The binder covers a face of β-strands on a bacterial DUF5655 domain-containing protein. Histidines and a leucine lie on this face alongside glutamines and serines, and the adjoining loops are rich in lysine. All structures and binding effects described here come from computational prediction, not laboratory measurement.

The target sequence is MKEEKWQEELEHYFQGLRLIEKSQTEAREHFDQFCEFIVEPAVEALEDEFKSHGIKIKYSRQKYSHFHLQINFPGSKVDNFHYLISLPKNSLDLRLILKTSGRKDKKSAVSGEKEGLFLPGIKPEAILKLGKEDIILDIITKLKEFNYTARTSPD

The starting design, a 90-residue minibinder, is SNLKVTRLSPTEFQIEDEDEDFYVLVFYDKDDNAALFVMYDDDDDIIYVFTADFDGEEAELLDAEDEEVSEEYLEIAEEYAEAFREKVLN

Here is the predicted structure of the unmutated complex.
Amino acid sequence: MKEEKWQEELEHYFQGLRLIEKSQTEAREHFDQFCEFIVEPAVEALEDEFKSHGIKIKYSRQKYSHFHLQINFPGSKVDNFHYLISLPKNSLDLRLILKTSGRKDKKSAVSGEKEGLFLPGIKPEAILKLGKEDIILDIITKLKEFNYTARTSPD
Amino acid sequence: SNLKVTRLSPTEFQIEDEDEDFYVLVFYDKDDNAALFVMYDDDDDIIYVFTADFDGEEAELLDAEDEEVSEEYLEIAEEYAEAFREKVLN
Repeated sequence: MKEEKWQEELEHYFQGLRLIEKSQTEAREHFDQFCEFIVEPAVEALEDEFKSHGIKIKYSRQKYSHFHLQINFPGSKVDNFHYLISLPKNSLDLRLILKTSGRKDKKSAVSGEKEGLFLPGIKPEAILKLGKEDIILDIITKLKEFNYTARTSPD
Repeated sequence: SNLKVTRLSPTEFQIEDEDEDFYVLVFYDKDDNAALFVMYDDDDDIIYVFTADFDGEEAELLDAEDEEVSEEYLEIAEEYAEAFREKVLN
């Protein structure tokens, strides 16, 4: 044999490292595409609808890692609602994390915080197949859950 | 330091300086040992966003890969990330 068994195992190890790096790179690029072509259009559509009700939406991105959405309700005790989609550090696929939180006003302590899988019924490989309507519905669902908790909590 | 760090929840914090016209919200991820920092102006508009990890002895900014960042904001980001590490994680 031209190669020893340990040399073959070492080559398999390096091949594995290259595959991991490729998967991490693809996950980051796919997350960026998800944010740009699906999440942003969804948020912009929601913003247009909310503007007529005096509801202010703001969003920002940290490329490859986070999409942050903030919703402010004027004259409401729910002034700031945060919806944060994250790609975990070193992730191999689009198994995304959603954190939601909010405050009664900008001087209050956080009135609620939840963290879990983003759309847990959706496989990572199906994230880029979502429509903007799927994102809009999830934002509204989480906002309604937060509002119910914030308005019915004793304090 | 002049930076005031307020804990809002187990994973969310606010950093502010009375001499500045902005404040920062921090979204800390314990599993990644990293955080998202969102900078707001006086009107609560988002004016800058950055991330850092805390795996080392000092906070390390995770640049937005090949994006240019104003030197002023970079200096602020380094200061606020280190203040968070020092006052919350240390």

Each candidate is made from, and compared with, the best design so far, called the parent. Changes are always in the binder, and they carry forward only when a candidate becomes the parent.

The first candidate changes serine 9 to alanine, aspartate 44 to asparagine and aspartate 55 to glutamate, all in loops. Ser9 contacts target Val110 and Glu113, Asp44 engages target Lys58 and Lys106, and Asp55 pairs with target Lys89. The changes are predicted to make binding far worse. No reliable pose emerges, so disturbed salt bridges to the lysines are only one possible cause.

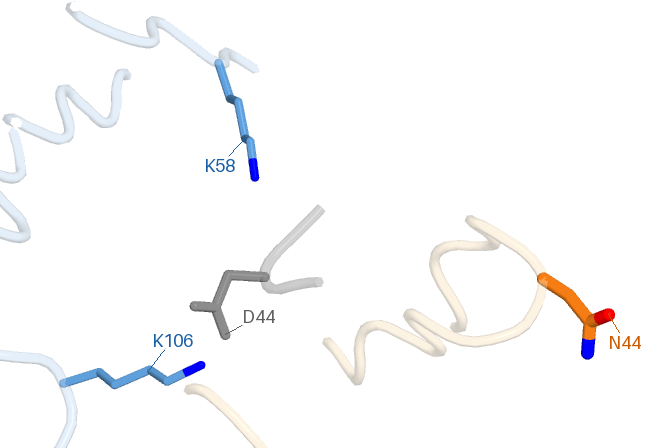
Aspartate 44 to asparagine is overlaid on the parent's pose near target Lys58 and Lys106, with the old side chain gray, the new orange and target residues blue. Each close-up shows one of several predicted models, with close polar atoms joined by dashes; only those that persist from model to model count as bonds in the text.

The second candidate changes proline 10 to aspartate, tyrosine 23 to tryptophan and valine 49 to alanine. Loop residue Pro10 grazes target Glu113, Tyr23 in strand 3 has no stable partner, and Val49 in strand 5 brushes target Ser60 and Gln62. Modelled in complex, this variant seems a stronger binder, and it becomes the parent. Trp23 rests against target Lys106 and the Ala49 backbone hydrogen-bonds to target Gln62, while Asp10 makes no lasting contact. The broad indole plausibly suits the lysine's hydrocarbon stem, though no change is tested alone.

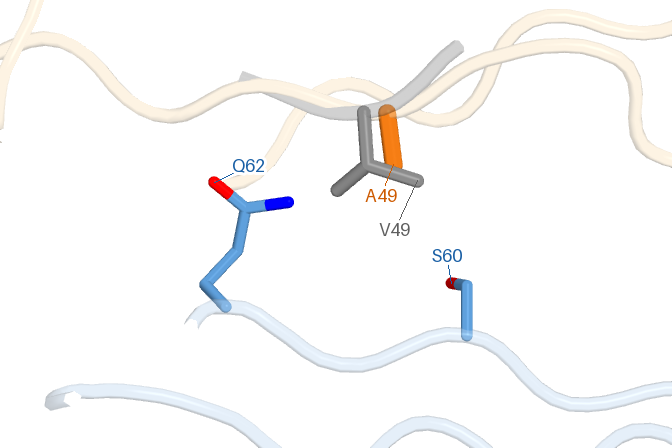
Valine 49 to alanine is shown with target Ser60 and Gln62.

The third candidate changes serine 9 to glycine, threonine 11 to serine and aspartate 29 to serine. Ser9 and Thr11 hydrogen-bond to target Glu113, Thr11 also to target Lys99, and Asp29 lies near the like-charged target Glu115. Binding is predicted to be greatly weakened. The binder cannot be placed reliably, and any relief of repulsion may be outweighed by disturbing the loop.

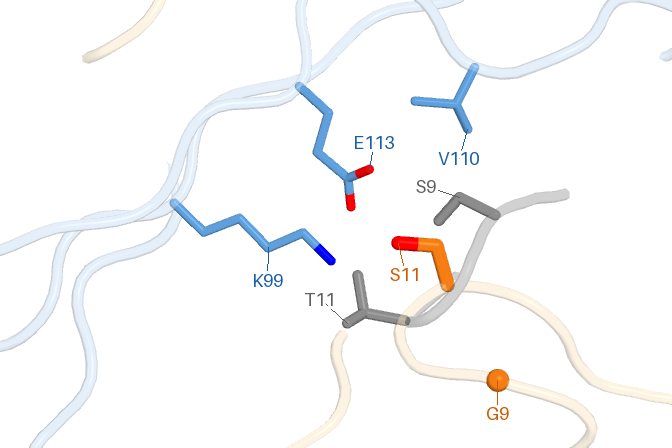
Threonine 11 to serine and serine 9 to glycine are overlaid on the parent's pose beside target Lys99, Val110 and Glu113.

The fourth candidate changes leucine 8 to isoleucine and phenylalanine 27 to glutamate. Leu8 leans on target Arg103 and Val110, while Phe27 in strand 3 covers target His68, His82 and Leu84. Computed affinity turns out far lower. There is no dependable pose, but burying a carboxylate in place of an aromatic ring is probably costly.

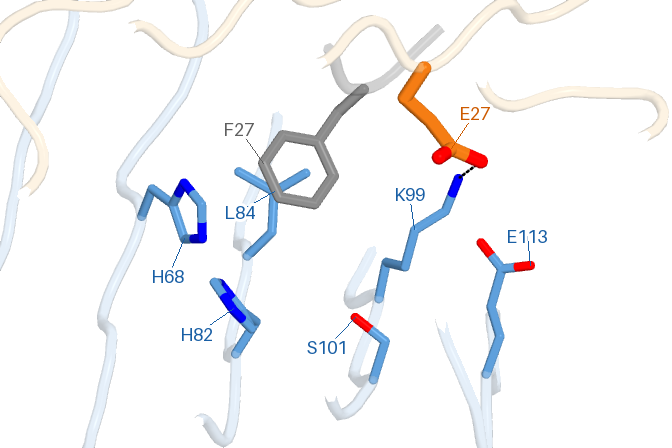
Phenylalanine 27 to glutamate is shown with target residues including His68, His82 and Leu84.

The fifth candidate changes serine 9 to glutamate, glutamate 12 to serine and aspartate 32 to methionine. Ser9 bonds to target Glu113, Glu12 in strand 2 to target Ser101, and loop residue Asp32 to target Lys89. Predicted binding is much weaker than the parent's. No trustworthy complex is available to explain this, although Glu9 might repel target Glu113 and methionine cannot reproduce aspartate's side-chain hydrogen bond.

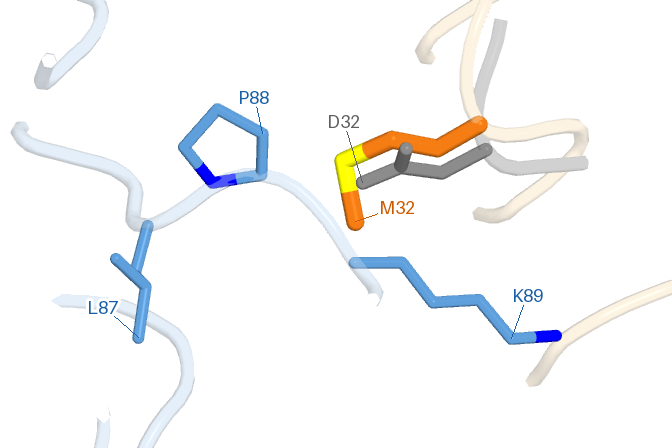
Aspartate 32 to methionine is shown with target Leu87, Pro88 and Lys89.

The sixth candidate changes glutamate 12 to alanine, glutamate 16 to arginine and phenylalanine 50 to tyrosine. Glu12 lies against target Lys99 and Val110 while bonding to Ser101, Glu16 has no regular partner, and Phe50 skims target Gln62. Interaction is expected to be disfavoured. Ala12 loses the hydrogen bond and most of the packing, and Arg16 brings positive charge near target Lys106. Either could contribute.

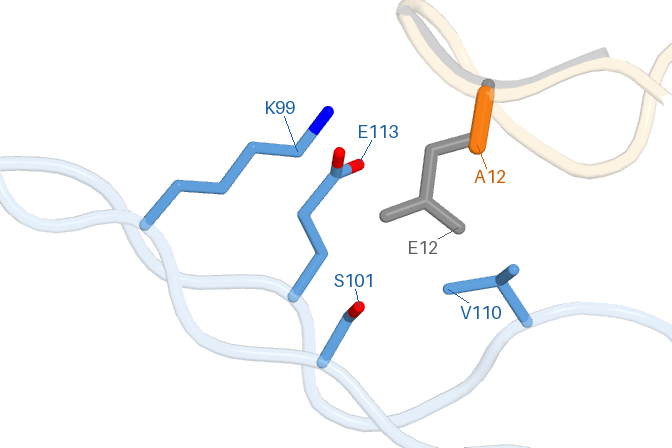
Glutamate 12 to alanine is shown with target Lys99, Ser101, Val110 and Glu113.

The seventh candidate changes threonine 11 to serine and alanine 49 to glutamate. Thr11 bonds to target Lys99 and Glu113, and the Ala49 backbone to target Gln62. The pair makes little difference to predicted binding. Ser11 keeps both partners, and Glu49 hydrogen-bonds to target Ser60, Gln62 and the Arg61 backbone. Contacts lost at binder Asp32 and Leu36 may offset these gains.

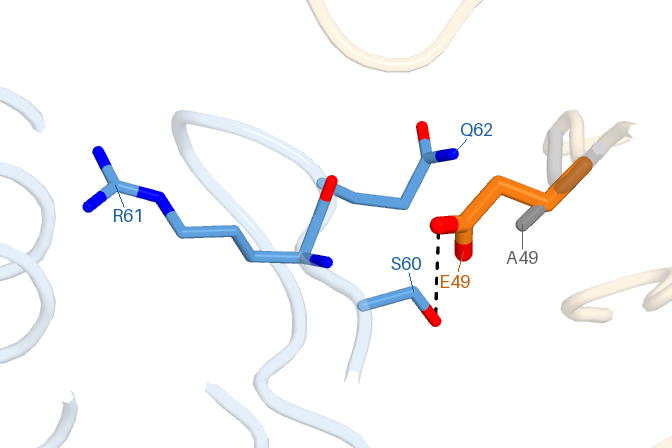
Alanine 49 to glutamate is shown with target Ser60, Arg61 and Gln62.

The eighth candidate changes aspartate 55 to tryptophan and aspartate 66 to valine, both in loops. Asp55 forms a salt bridge with target Lys89, and Asp66 just reaches target Tyr64. In the modelled complex, the variant seems about as good a binder as the parent. Val66 settles against target Tyr64 while Trp55 hardly meets target Lys89, suggesting an even trade of charge pairing for nonpolar contact.

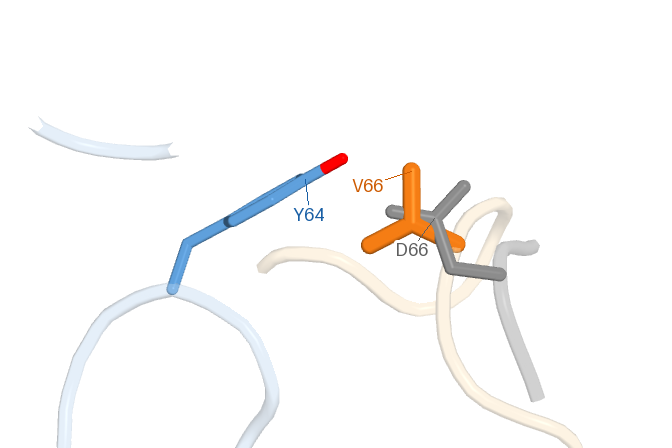
Aspartate 66 to valine is shown with target Tyr64.

The ninth candidate changes serine 9 to glycine and threonine 11 to serine, in the loop that holds target Lys99, Val110 and Glu113. The prediction is for sharply weakened binding. Both positions lose their hydrogen bonds to target Glu113, the pose shifts, and binder Trp23 and Thr51 lose their packing. Since Ser11 is tolerated in the seventh candidate, trimming both residues together may loosen the loop.

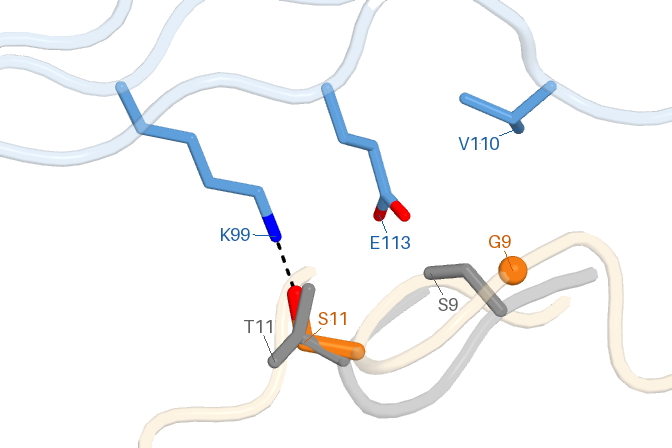
Threonine 11 to serine and serine 9 to glycine are shown with target Lys99, Val110 and Glu113.

The tenth candidate changes leucine 36 to valine and phenylalanine 50 to serine. Leu36 in strand 4 spans target Gln62, His66 and Leu84, whereas Phe50 only brushes Gln62. Modelled affinity turns out much lower. Val36 retains only target His66, and binder Ala49 and Thr51 let go of target Gln62. Valine may be too short, and Phe50 may support the binder's own fold.

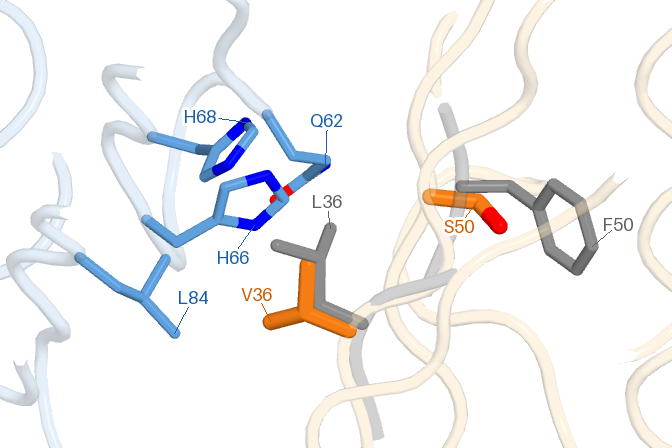
Leucine 36 to valine and phenylalanine 50 to serine are shown with target Gln62, His66, His68 and Leu84.

The eleventh candidate changes serine 9 to glycine and aspartate 66 to glycine. Ser9 contacts target Val110 and Glu113, and Asp66 grazes target Tyr64. Binding is computed to be stronger than the parent's, and this candidate becomes the parent. The glycines make little or no contact, but the backbones of binder Asp10 and Thr11 now bond to target Glu113, and binder Ala64 pairs backbone to backbone with target Lys63. Glycine's flexibility may let both loops settle, with Gly9 perhaps tolerated here because Thr11 remains.

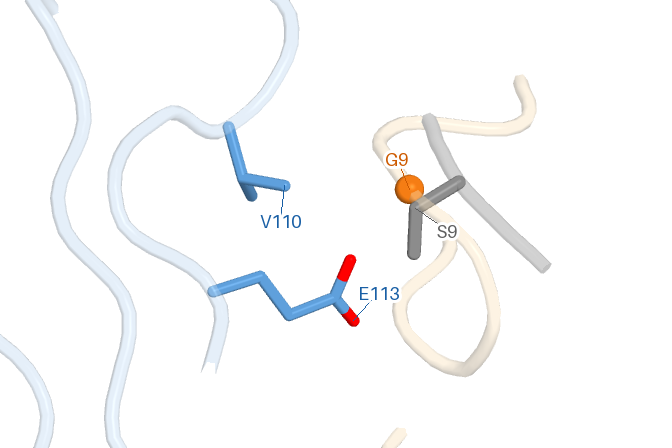
Serine 9 to glycine is shown with target Val110 and Glu113.

The twelfth candidate changes glutamine 14 to proline and aspartate 32 to glutamate. Gln14 in strand 2 hydrogen-bonds to target Arg103, and Asp32 holds target Pro88 and Lys89. Interaction is expected to be strongly disfavoured. Glu32 preserves its contacts, but Pro14 loses the arginine and binder Leu8 loses a backbone bond to target Val110. Proline, which lacks the amide hydrogen used in strand pairing, is the likelier cause.

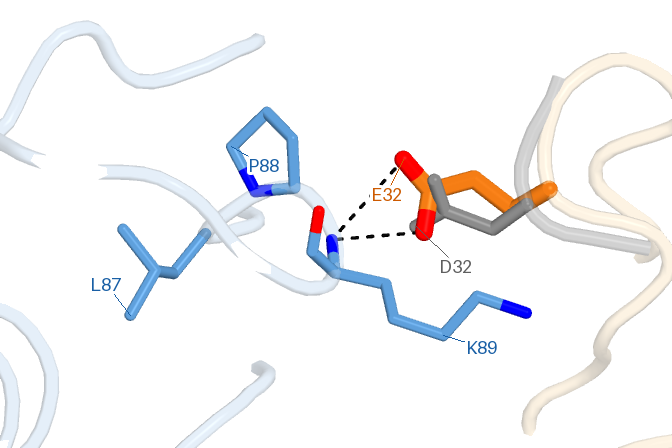
Aspartate 32 to glutamate is shown with target Leu87, Pro88 and Lys89.

The thirteenth candidate changes aspartate 32 to proline and phenylalanine 50 to isoleucine. Asp32 bonds to the backbone of target Lys89, and Phe50 lightly touches target Gln62. These changes make the design bind far worse in the prediction. Pro32 still touches the lysine but loses the hydrogen bond, and binder Ala64 and Glu65 lose their bonds to target Lys63. A stiffened loop or a less well supported strand 5 could be responsible.

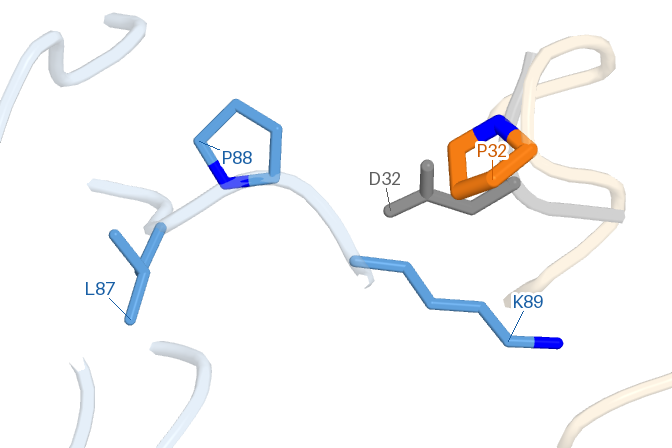
Aspartate 32 to proline is shown with target Leu87, Pro88 and Lys89.

The fourteenth candidate changes phenylalanine 27 to methionine, aspartate 43 to glutamate and alanine 64 to valine. Phe27 covers target His68, His82 and Leu84, Asp43 skims target Lys58, and Ala64 bonds to target Lys63. Modelled with the target, the variant appears a much weaker binder. Val64 adds contact with target Gln62 and Glu43 stays marginal, but Met27 misses target His82 and binder Trp23 leaves target Lys106. A flexible chain may be a poor substitute for the flat ring.

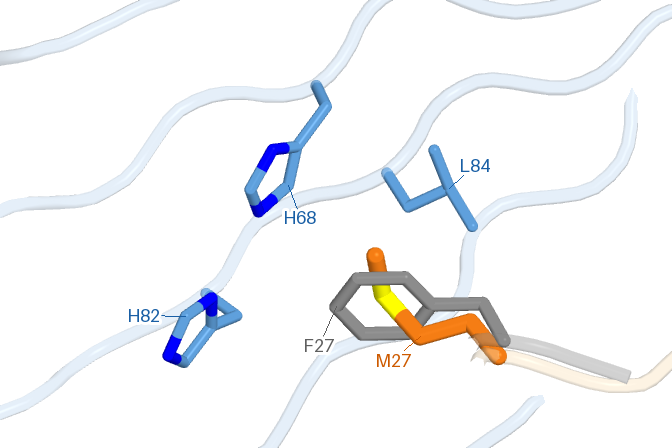
Phenylalanine 27 to methionine is shown with target His68, His82 and Leu84.

The fifteenth candidate changes leucine 36 to arginine, valine 38 to isoleucine and tyrosine 40 to phenylalanine, all in strand 4. Leu36 meets target Gln62 and His66, Val38 rests on target His68, and Tyr40 hydrogen-bonds to target Gln70. Predicted binding is severely weakened. With no credible pose, a buried charge, crowding and the missing hydroxyl all remain possible causes.

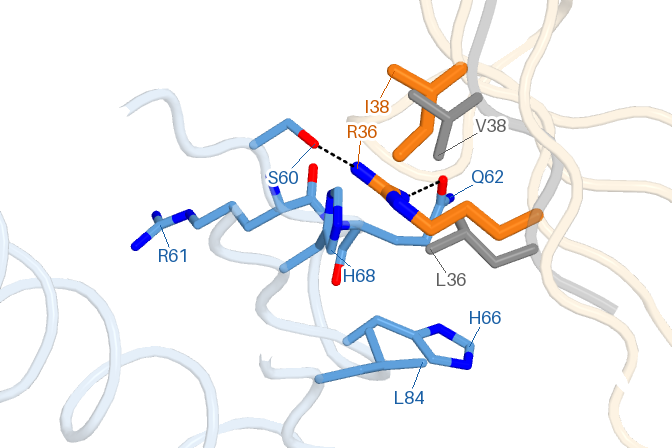
Leucine 36 to arginine and valine 38 to isoleucine are shown with target residues including Gln62, His66, His68 and Leu84.

The sixteenth candidate changes phenylalanine 27 to asparagine and isoleucine 46 to tyrosine. Phe27 sits on target His68, His82 and Leu84, and loop residue Ile46 lies along target Lys58, Tyr59 and Ser60. Computed affinity comes out far lower. Asn27 keeps target Leu84 and bonds to Lys99 but leaves both histidines, while Tyr46 keeps only target Ser60. The new hydrogen bond apparently cannot repay the lost packing.

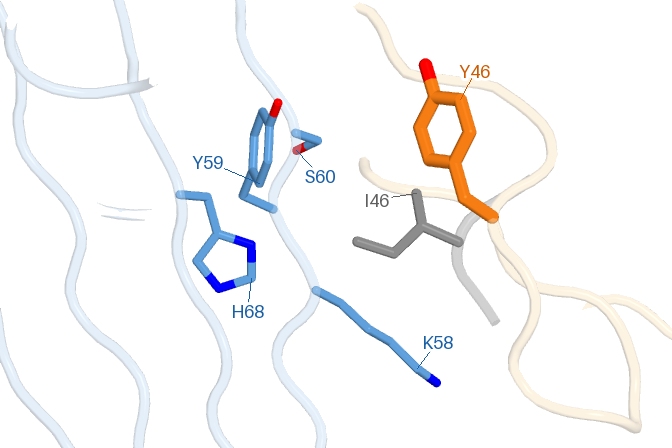
Isoleucine 46 to tyrosine is shown with target Lys58, Tyr59, Ser60 and His68.

The seventeenth candidate changes aspartate 55 to histidine and alanine 64 to valine. Asp55 pairs with target Lys89, and Ala64 bonds to the backbone of target Lys63. Modelled binding is weaker than the parent's. Val64 keeps its bond and adds packing against target Gln62, but His55 replaces the salt bridge with a hydrogen bond. Lost charge attraction may matter, although the eighth candidate suggests it can be offset.

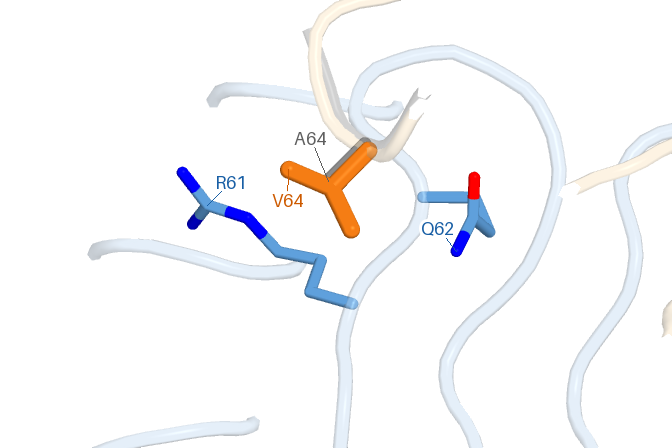
Alanine 64 to valine is shown with target Arg61 and Gln62.

The best design overall is the eleventh candidate, which has a confidently modelled interface and is predicted to bind far better than the start. It carries serine 9 to glycine, proline 10 to aspartate, tyrosine 23 to tryptophan, valine 49 to alanine and aspartate 66 to glycine.

Its sequence is SNLKVTRLGDTEFQIEDEDEDFWVLVFYDKDDNAALFVMYDDDDDIIYAFTADFDGEEAELLDAEGEEVSEEYLEIAEEYAEAFREKVLN

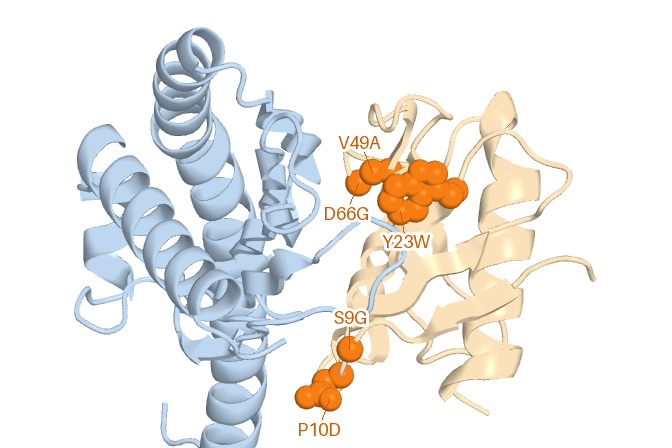
The whole final complex shows the target in pale blue and the binder in pale orange, with side chains that differ from the start as orange spheres.

The predictions favour a binder that covers the target's histidine-rich face with nonpolar side chains: an aromatic ring at position 27 over target His68, His82 and Leu84, supported by aliphatic Leu36, Val38 and Ile46. Around this patch they favour hydrogen bonds from binder Thr11, Glu12, Gln14, Asp32 and Tyr40 to target Glu113, Ser101, Arg103, Lys89 and Gln70, respectively. The target's loop lysines are best met by binder Trp23 and acidic residues at 44, 53, 55 and 65, while small residues at 9, 49 and 66 accompany the gains.

Because every candidate combines changes, these preferences remain inferences. The predictions argue against replacing the ring at binder position 27 or shrinking that at 50, shortening or charging Leu36, putting proline at 14 or 32, trimming positions 9 and 11 together, and placing positive charge beside target Lys106.